Biochemist: This site mixes greasy side chains with lysines, arginines and exposed backbone, so a binder has to cover hydrocarbon without stranding polar groups. The target is a MoaD/ThiS family protein from a Candidatus Bathyarchaeota archaeon, and the binder is a nanobody, numbered sequentially rather than by an antibody scheme.

Target: MVTVYVEFRGEAKRRLGIDKLTVELPENASFIELLEELERKFGWSFKDEFVDESTGSLNSKVVVLVNKTPLRRDFRLLKLKNGDTVVLFPHTVCGG

Starting nanobody: QVQLQESGGGLVQAGGSLRLSCAASGSTDSIPFMGWYRQAPGKEREQVAGIHSYGGTNYADSVKGRFTISRDNDTVYLQMNSLKPEDTAVYYCAAFKHDPYDPWKLYEYWGQGTQVTVSS

Computed backbone of the complex, before any changes:
Amino acid sequence: MVTVYVEFRGEAKRRLGIDKLTVELPENASFIELLEELERKFGWSFKDEFVDESTGSLNSKVVVLVNKTPLRRDFRLLKLKNGDTVVLFPHTVCGG
Amino acid sequence: QVQLQESGGGLVQAGGSLRLSCAASGSTDSIPFMGWYRQAPGKEREQVAGIHSYGGTNYADSVKGRFTISRDNDTVYLQMNSLKPEDTAVYYCAAFKHDPYDPWKLYEYWGQGTQVTVSS
């Protein structure tokens, strides 16, 4: 098991009222598996928000930081490591 | 330490209504999020509805328009209208509380569950 430190920003933080938590994942878990675990806990559609379904890549309107470095759009090879920090900043809906 | 007590479950005919209540007691400060979850036999537990301390809500697609979550301080309610046999499950209340000394720790507290059975 690996422990990942997750920080919610923007709309995710507002919806949940939670800014930080730790998540336990299987070894070599992907970013997608992290999103699935968060969906199981909180019900918000994390995958729909962060992944562009048409390409399977990171949605261009969100920000994800892994250990303070922006996650690349083709994140499929990323494996989360014990102690990794992940900051999730969904797209802003204000200003239409 | 938080204790959760669910009430309001029971047997009801399809199309009927039930109101579930969940009272939190103990160290109930700093509970940013509470929710209702359900588990039918042979299925994984799923979130039904959630509410954060400032009133924002979310719902599973399967219950939108029929169920309403509300929160009065440390008591959370689930109004369930237009019930269907598919809503038959054990319903659990959960509360997520921050550790006052470690901002990364989020404690999960669960009730024992209350059975909801919807007959045809």
């Amino acid at each position: 098991m690996v422990t990942v430190y997750v920080e919610f920003r923007g709309e995710a933080k507002r919806r949940l009222g939670i800014d930080k938590l730790t998540v336990e994942l299987p070894e070599n878990a992907s970013f997608i598996e992290l999103l699935e675990e968060l969906e199981r806990k909180f019900g918000w559609s994390f995958k729909d928000e962060f992944v562009d379904e048409s390409t399977g890549s990171l949605n261009s309107k969100v920000v994800v930081l892994v250990n303070k470095t922006p996650l690349r759009r083709d994140f499929r090879l990323l494996k989360l490591k014990n102690g990794d920090t992940v900051v999730l900043f969904p797209h802003t809906v204000c200003g239409g | 330490q938080v204790q959760l007590q669910e009430s309001g479950g029971g047997l009801v005919q399809a199309g009927g209504s039930l109101r579930l209540s969940c009272a939190a007691s103990g160290s109930t400060d700093s509970i940013p999020f509470m929710g209702w979850y359900r588990q039918a036999p042979g299925k994984e537990r799923e979130q039904v509805a959630g509410i954060h301390s400032y009133g924002g809500t979310n719902y599973a697609d399967s219950v939108k328009g029929r169920f309403t979550i509300s929160r009065d301080n440390d008591t959370v309610y689930l109004q369930m209208n237009s019930l269907k046999p598919e809503d038959t499950a054990v319903y659990y209340c959960a509360a997520f509380k921050h550790d006052p000394y470690d901002p990364w720790k989020l404690y999960e507290y669960w009730g024992q569950g209350t059975q909801v059975t919807v007959s045809s």

Structural biologist: All the structures and outcomes here are computed, and none has been checked by experiment. Initially, the binder's Phe33, Phe96 and Leu106 gather around the target's Phe42, while its Trp104 lies against the target's strands. Each mutant is built on the current lead, the best design so far, and compared with it.

Biochemist: Summarise what F96L with L106M means for binding.

Structural biologist: Reduced binding is predicted. Both positions are in CDR3, where Phe96 rests on the target's Phe42 and Leu106 on its Ile18, Leu21 and Phe42. The mutant has no reliable pose. Both replacements are hydrophobic, so shape may matter as well as greasiness.

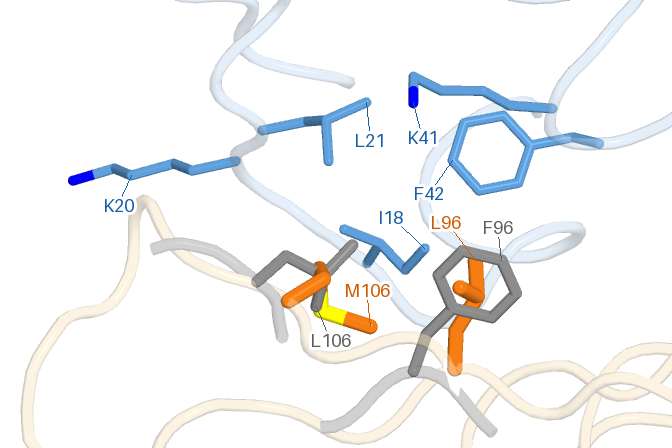
F96L and L106M near the target's Ile18, Leu21 and Phe42, with old side chains gray, new ones orange and target residues blue. Only one of the repeated predictions is pictured each time, with dashes for its possible hydrogen bonds; the text counts only contacts that most of the models share.

Biochemist: Would P32L with W104Q hurt how the binder sticks?

Structural biologist: Yes, it's predicted to hurt badly, and the binder cannot be placed with confidence. Pro32 in CDR1 touches the target's Gly17 and Ile18. Trp104 in CDR3 covers the target's Tyr5, Val6, Lys20 and Leu21, and its backbone hydrogen-bonds to that of Thr22. Glutamine probably cannot replace so broad a ring, though Leu32 may contribute.

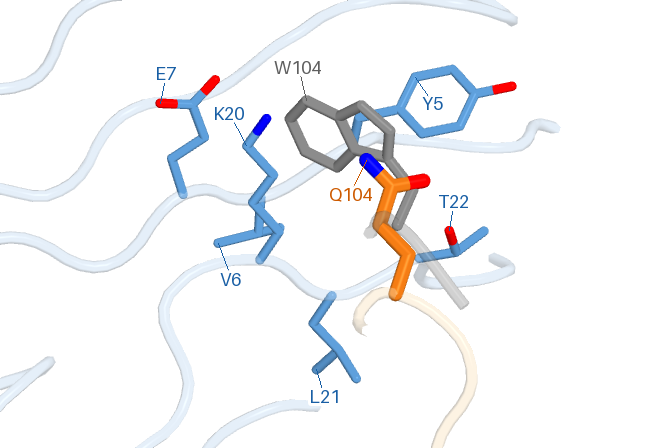
W104Q beside the target's Tyr5, Val6, Lys20, Leu21 and Thr22.

Biochemist: What is the expected affinity change for P32N with N58I?

Structural biologist: An increase is expected, and this becomes the current lead. The pose shifts. In CDR2, position 58 trades a hydrogen bond to the target's Phe42 backbone for packing against Arg14, whose hydrocarbon stem may suit isoleucine. Asn32 only grazes the target's Gly17. In the framework, Tyr37 loses its bond to the target's Lys41, and Gln47 switches from the Phe42 backbone to those of Arg15 and Gly43. Neither mutation can take sole credit.

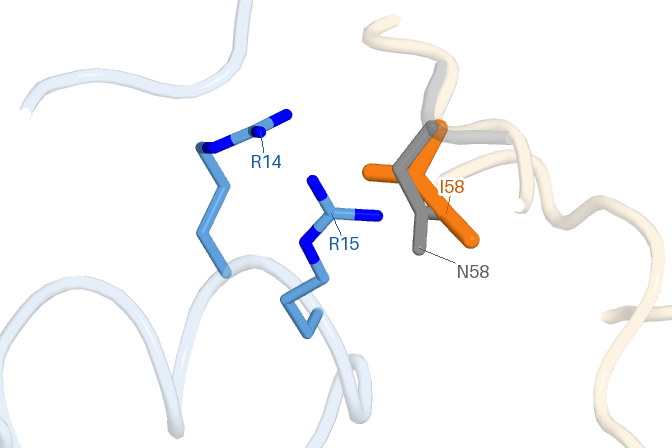
N58I near the target's Arg14 and Arg15, with the old binder laid onto the new pose.

Biochemist: If we introduced T57M and L106A, should we expect improvement?

Structural biologist: No, expect a steep decline, with no dependable pose. Thr57 in CDR2 merely brushes the target's Arg14, whereas Leu106 sits among its Ile18, Leu21 and Phe42. Alanine would leave much of that space empty, which seems the likelier cause.

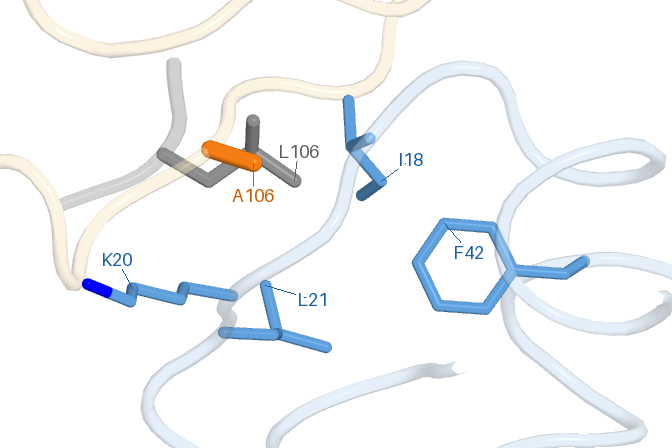
L106A with the target's Ile18, Leu21 and Phe42.

Biochemist: Evaluate F96S with P103I: better, worse or equivalent?

Structural biologist: A far worse binder in the prediction, with no settled placement. Serine removes the ring that meets the target's Ile18 and Phe42. Pro103 hardly reaches the target's Lys20, but proline restricts the backbone and may hold CDR3 in shape beside Trp104.

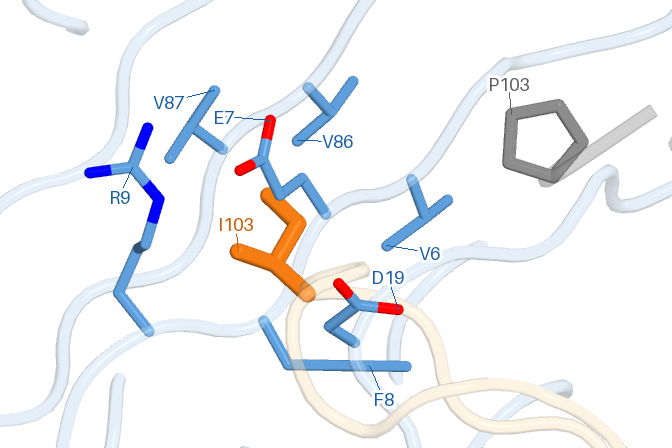
P103I near the target's Val6, Glu7, Phe8 and Asp19, with the mutant laid onto the earlier pose.

Biochemist: Sum up the binding consequence of F33W with L106I.

Structural biologist: Sharply reduced binding is predicted, and the pose is uncertain. Phe33 in CDR1 lies against the target's Leu16 and Gly17, where tryptophan may be too bulky. Isoleucine matches Leu106 in size but branches nearer the backbone, so it could fit the hydrophobic patch differently.

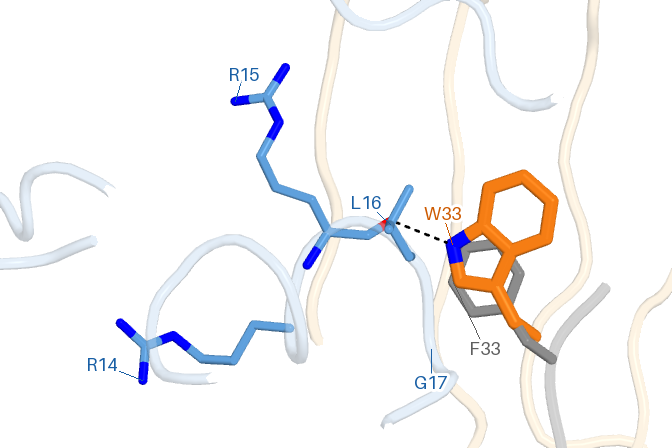
F33W beside the target's Arg15, Leu16 and Gly17.

Biochemist: Would I58Y with F96W weaken binding?

Structural biologist: Yes, it's predicted to weaken it greatly. The binder's Ile58 contacts the target's Arg14, and Phe96 contacts Ile18 and Phe42. Both side chains grow, so crowding is plausible, but there is no trustworthy pose to show it.

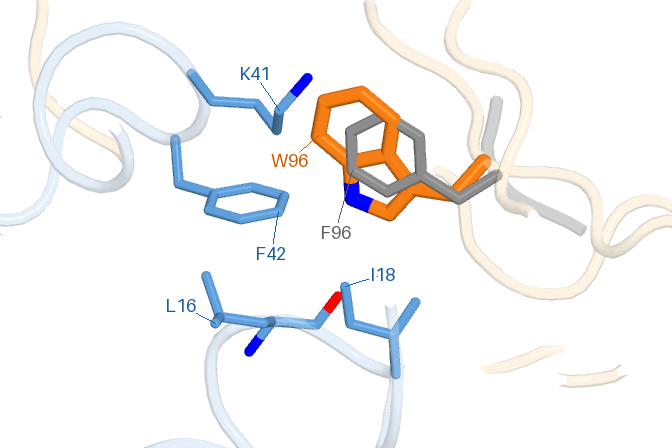
F96W with the target's Ile18, Lys41 and Phe42.

Biochemist: What affinity change is expected for F33Y with W104Y?

Structural biologist: A large predicted decrease, without a convincing pose. Tyr33 adds a hydroxyl to the ring beside the target's Leu16 and Gly17. Tyr104 stays aromatic but offers less surface than tryptophan, perhaps too little to span the target's strands from Tyr5 to Leu21.

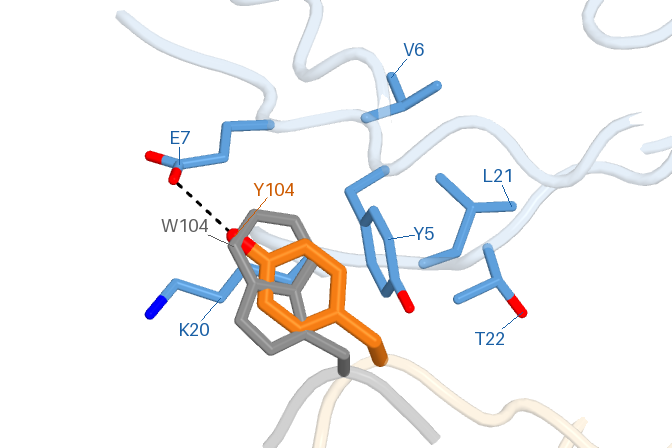
W104Y against the target's Tyr5, Val6, Lys20 and Leu21.

Biochemist: Should we expect F33Y with H52N to improve the binder?

Structural biologist: Yes, improvement is expected, and both mutations enter the current lead. The pose shifts again. Tyr33 packs against the target's Leu16, Ile18 and Phe42 and hydrogen-bonds to the Phe42 backbone, which phenylalanine's side chain cannot do. In CDR2, His52 bonds to the target's Arg14 backbone, while the compact Asn52 reaches the Arg15 backbone too.

The binder's Asn32 now bonds to the Gly17 backbone and Tyr37 regains its bond to Lys41, although Gln47 loses those to Arg15 and Gly43, and Ile58 leaves Arg14. Since F33Y is acceptable here, W104Y looks the likelier problem in the previous mutant.

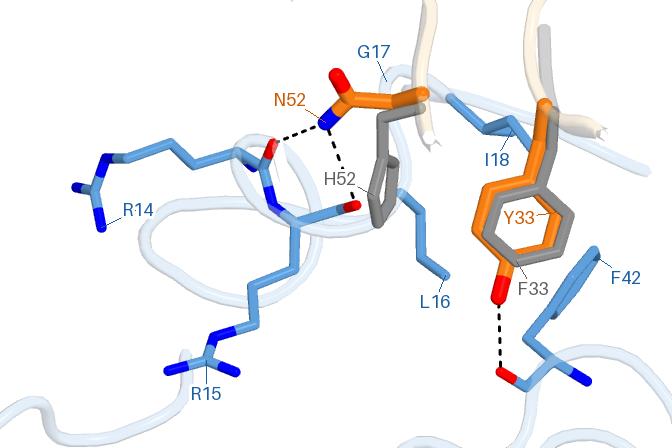
H52N and F33Y with the target's Arg14, Arg15, Leu16, Ile18 and Phe42, the old binder laid onto the new pose.

Biochemist: How does G56A with H98Q rate: better, worse or equivalent?

Structural biologist: A better binder by prediction, so it becomes the current lead. In CDR3, Gln98 keeps histidine's hydrogen bond to the target's Lys20 backbone and exchanges packing on Ile18 for a hydrogen bond to Asp19. A flexible amide seems well suited to that polar spot. The binder's Pro103 also settles against Lys20. Ala56 in CDR2 only skims the target's Arg14 and Arg15, though it might stiffen its loop.

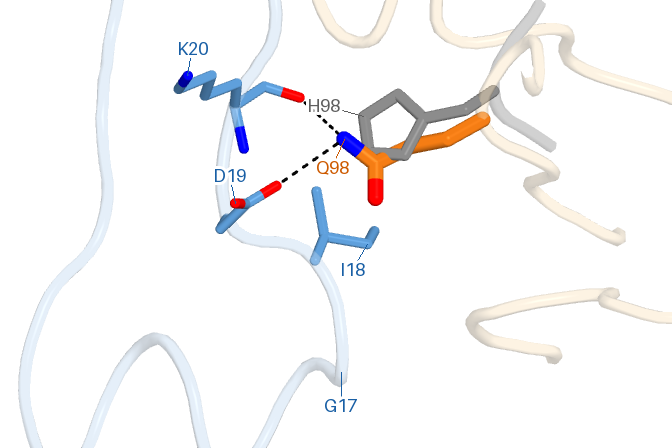
H98Q beside the target's Ile18, Asp19 and Lys20.

Biochemist: Summarise the effect of N52F with I58V.

Structural biologist: Much weaker binding is predicted. Phe52 reaches the target's Leu16 and Phe42 but forfeits asparagine's bonds to the Arg14 and Arg15 backbone. Ile58 by now spans the target's Arg15, Leu16, Gly43 and Trp44, and the shorter valine keeps just Gly43 and Trp44. The binder's Tyr33 and Gln47 also lose their bonds to Phe42. New packing apparently fails to repay these losses.

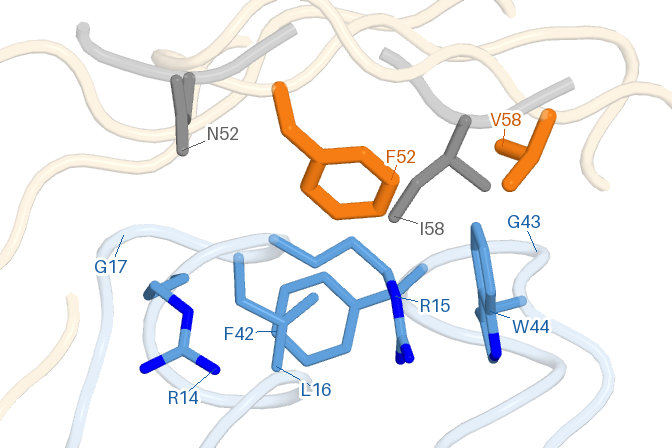
N52F and I58V with the target's Arg14, Arg15, Leu16, Phe42 and Trp44.

Biochemist: Would Y33E with I58R hurt?

Structural biologist: Yes, it's predicted to hurt a great deal. Glu33 gives up tyrosine's packing and hydrogen bond, scarcely reaching the target's Arg15 and Leu16. Arg58 does bond to the target's Arg15 and Phe42 backbone, and lies against Leu16, Phe42 and Trp44, but the binder's Thr57 loses its bond to Arg15. Replacing hydrophobic cover with charges is probably costly.

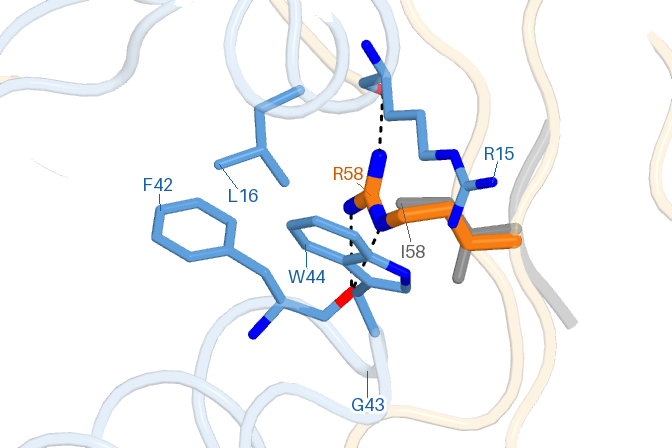
I58R among the target's Arg15, Leu16, Phe42 and Trp44.

Biochemist: What should Y33D with F96V do to affinity?

Structural biologist: A large decrease is expected, and no credible pose emerges. Tyr33 and Phe96 both contact the target's Phe42, with Phe96 now also against Lys41. The mutant strips away both rings and brings a carboxylate to a hydrophobic surface, either of which could explain it.

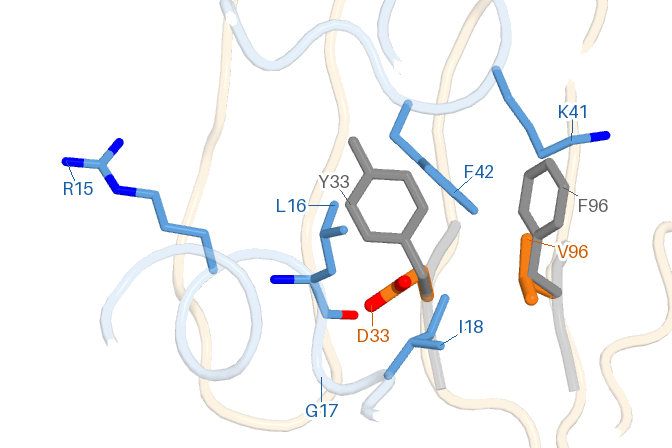
Y33D and F96V near the target's Leu16, Ile18, Lys41 and Phe42, with the mutant laid onto the earlier pose.

Biochemist: If we introduced Y33I and F96Y, would the binder improve?

Structural biologist: No, expect a decline. Tyr96 preserves the packing on the target's Lys41 and Phe42, but Ile33 retains only Leu16 and loses the hydrogen bond. The binder's Asn52 also stops packing against Arg15 and Leu16. That points toward position 33, without clearing Tyr96.

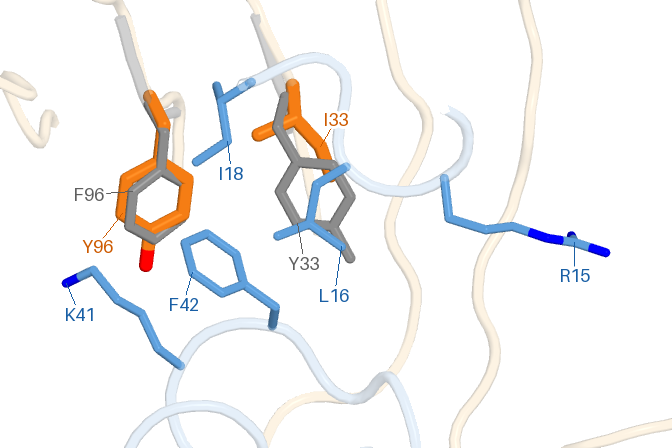
Y33I and F96Y with the target's Leu16, Ile18, Lys41 and Phe42.

Biochemist: Evaluate Y33N with N52Q.

Structural biologist: A much worse binder, as modelled. Asn33 bonds to the target's Leu16 backbone but loses the ring's packing. The longer Gln52 keeps the bond to Arg14 and drops the one to Arg15. The binder's Phe96 comes away from Lys41 and Phe42, and a new salt bridge from framework Glu44 to the target's Arg40 apparently cannot compensate.

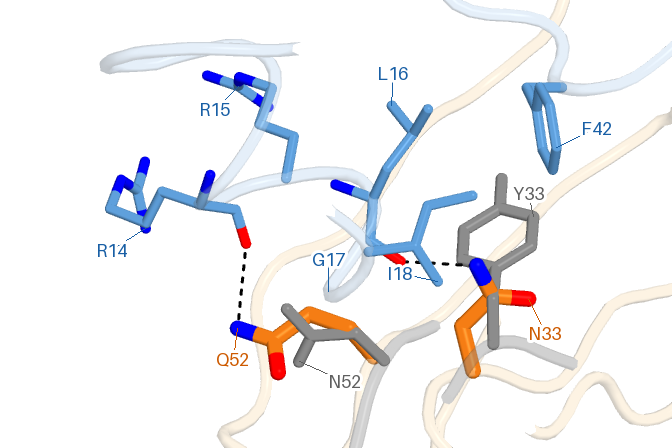
N52Q and Y33N with the target's Arg14, Arg15, Leu16 and Phe42.

Biochemist: And the binding consequence of I58L with F96H?

Structural biologist: Greatly reduced binding is predicted, with no clear pose. Leucine moves the branch point of the side chain facing the target's Arg15, Leu16, Gly43 and Trp44. Histidine puts a smaller, more polar ring against Lys41 and Phe42. Either could spoil a close fit.

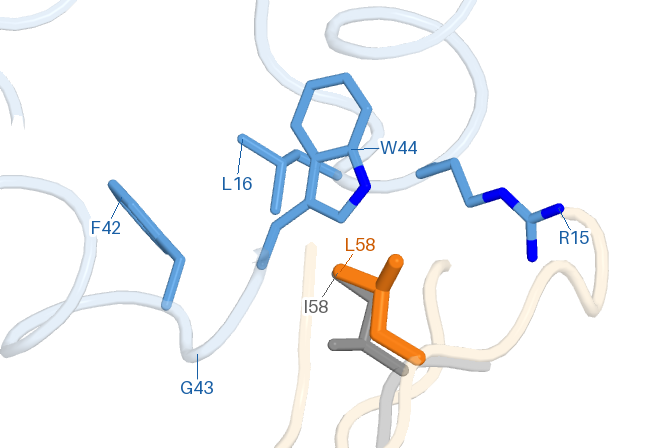
I58L near the target's Arg15, Leu16, Gly43 and Trp44.

Biochemist: Which design comes out best overall?

Structural biologist: The one carrying P32N, F33Y, H52N, G56A, N58I and H98Q. Its predicted binding is far better than the starting design's, although the interface is modelled with only moderate confidence.

Final nanobody: QVQLQESGGGLVQAGGSLRLSCAASGSTDSINYMGWYRQAPGKEREQVAGINSYGATIYADSVKGRFTISRDNDTVYLQMNSLKPEDTAVYYCAAFKQDPYDPWKLYEYWGQGTQVTVSS

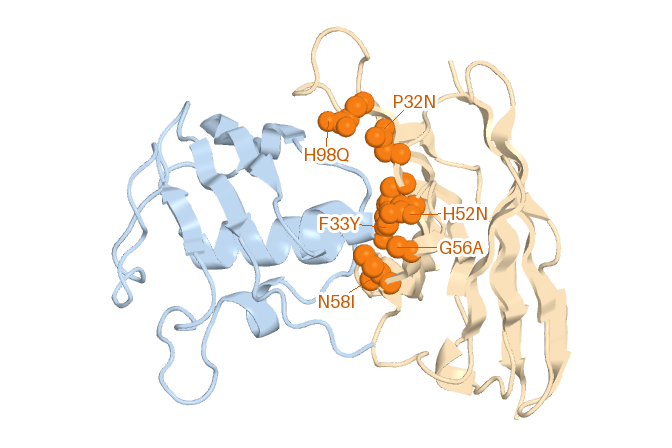
The final complex, with the target pale blue, the binder pale orange and side chains that differ from the start as orange spheres.

Biochemist: So what does this target want from a binder?

Structural biologist: The predictions favor close-fitting hydrophobic side chains with hydrogen bonds around them. The binder's Tyr33, Phe96 and Leu106 surround the target's Phe42, with Tyr33 also bonding to its backbone. Trp104 supplies a broad ring for the target's strands, and Ile58 a branched side chain between Leu16 and Trp44.

Amides are favored at the polar edges: the binder's Asn32 for the target's Gly17 backbone, Asn52 for the Arg14 and Arg15 backbone, and Gln98 for Asp19 and Lys20. Framework Tyr37 and Gln47 bond to the backbone at the target's Lys41 and Phe42, and the binder's Glu108 forms a salt bridge with Lys41.

The predictions argue against small or charged residues at binder position 33, extra bulk at 52, and even conservative swaps at 96, 104 and 106, or away from isoleucine at 58. Because the mutations come in pairs, each single-position preference remains an inference.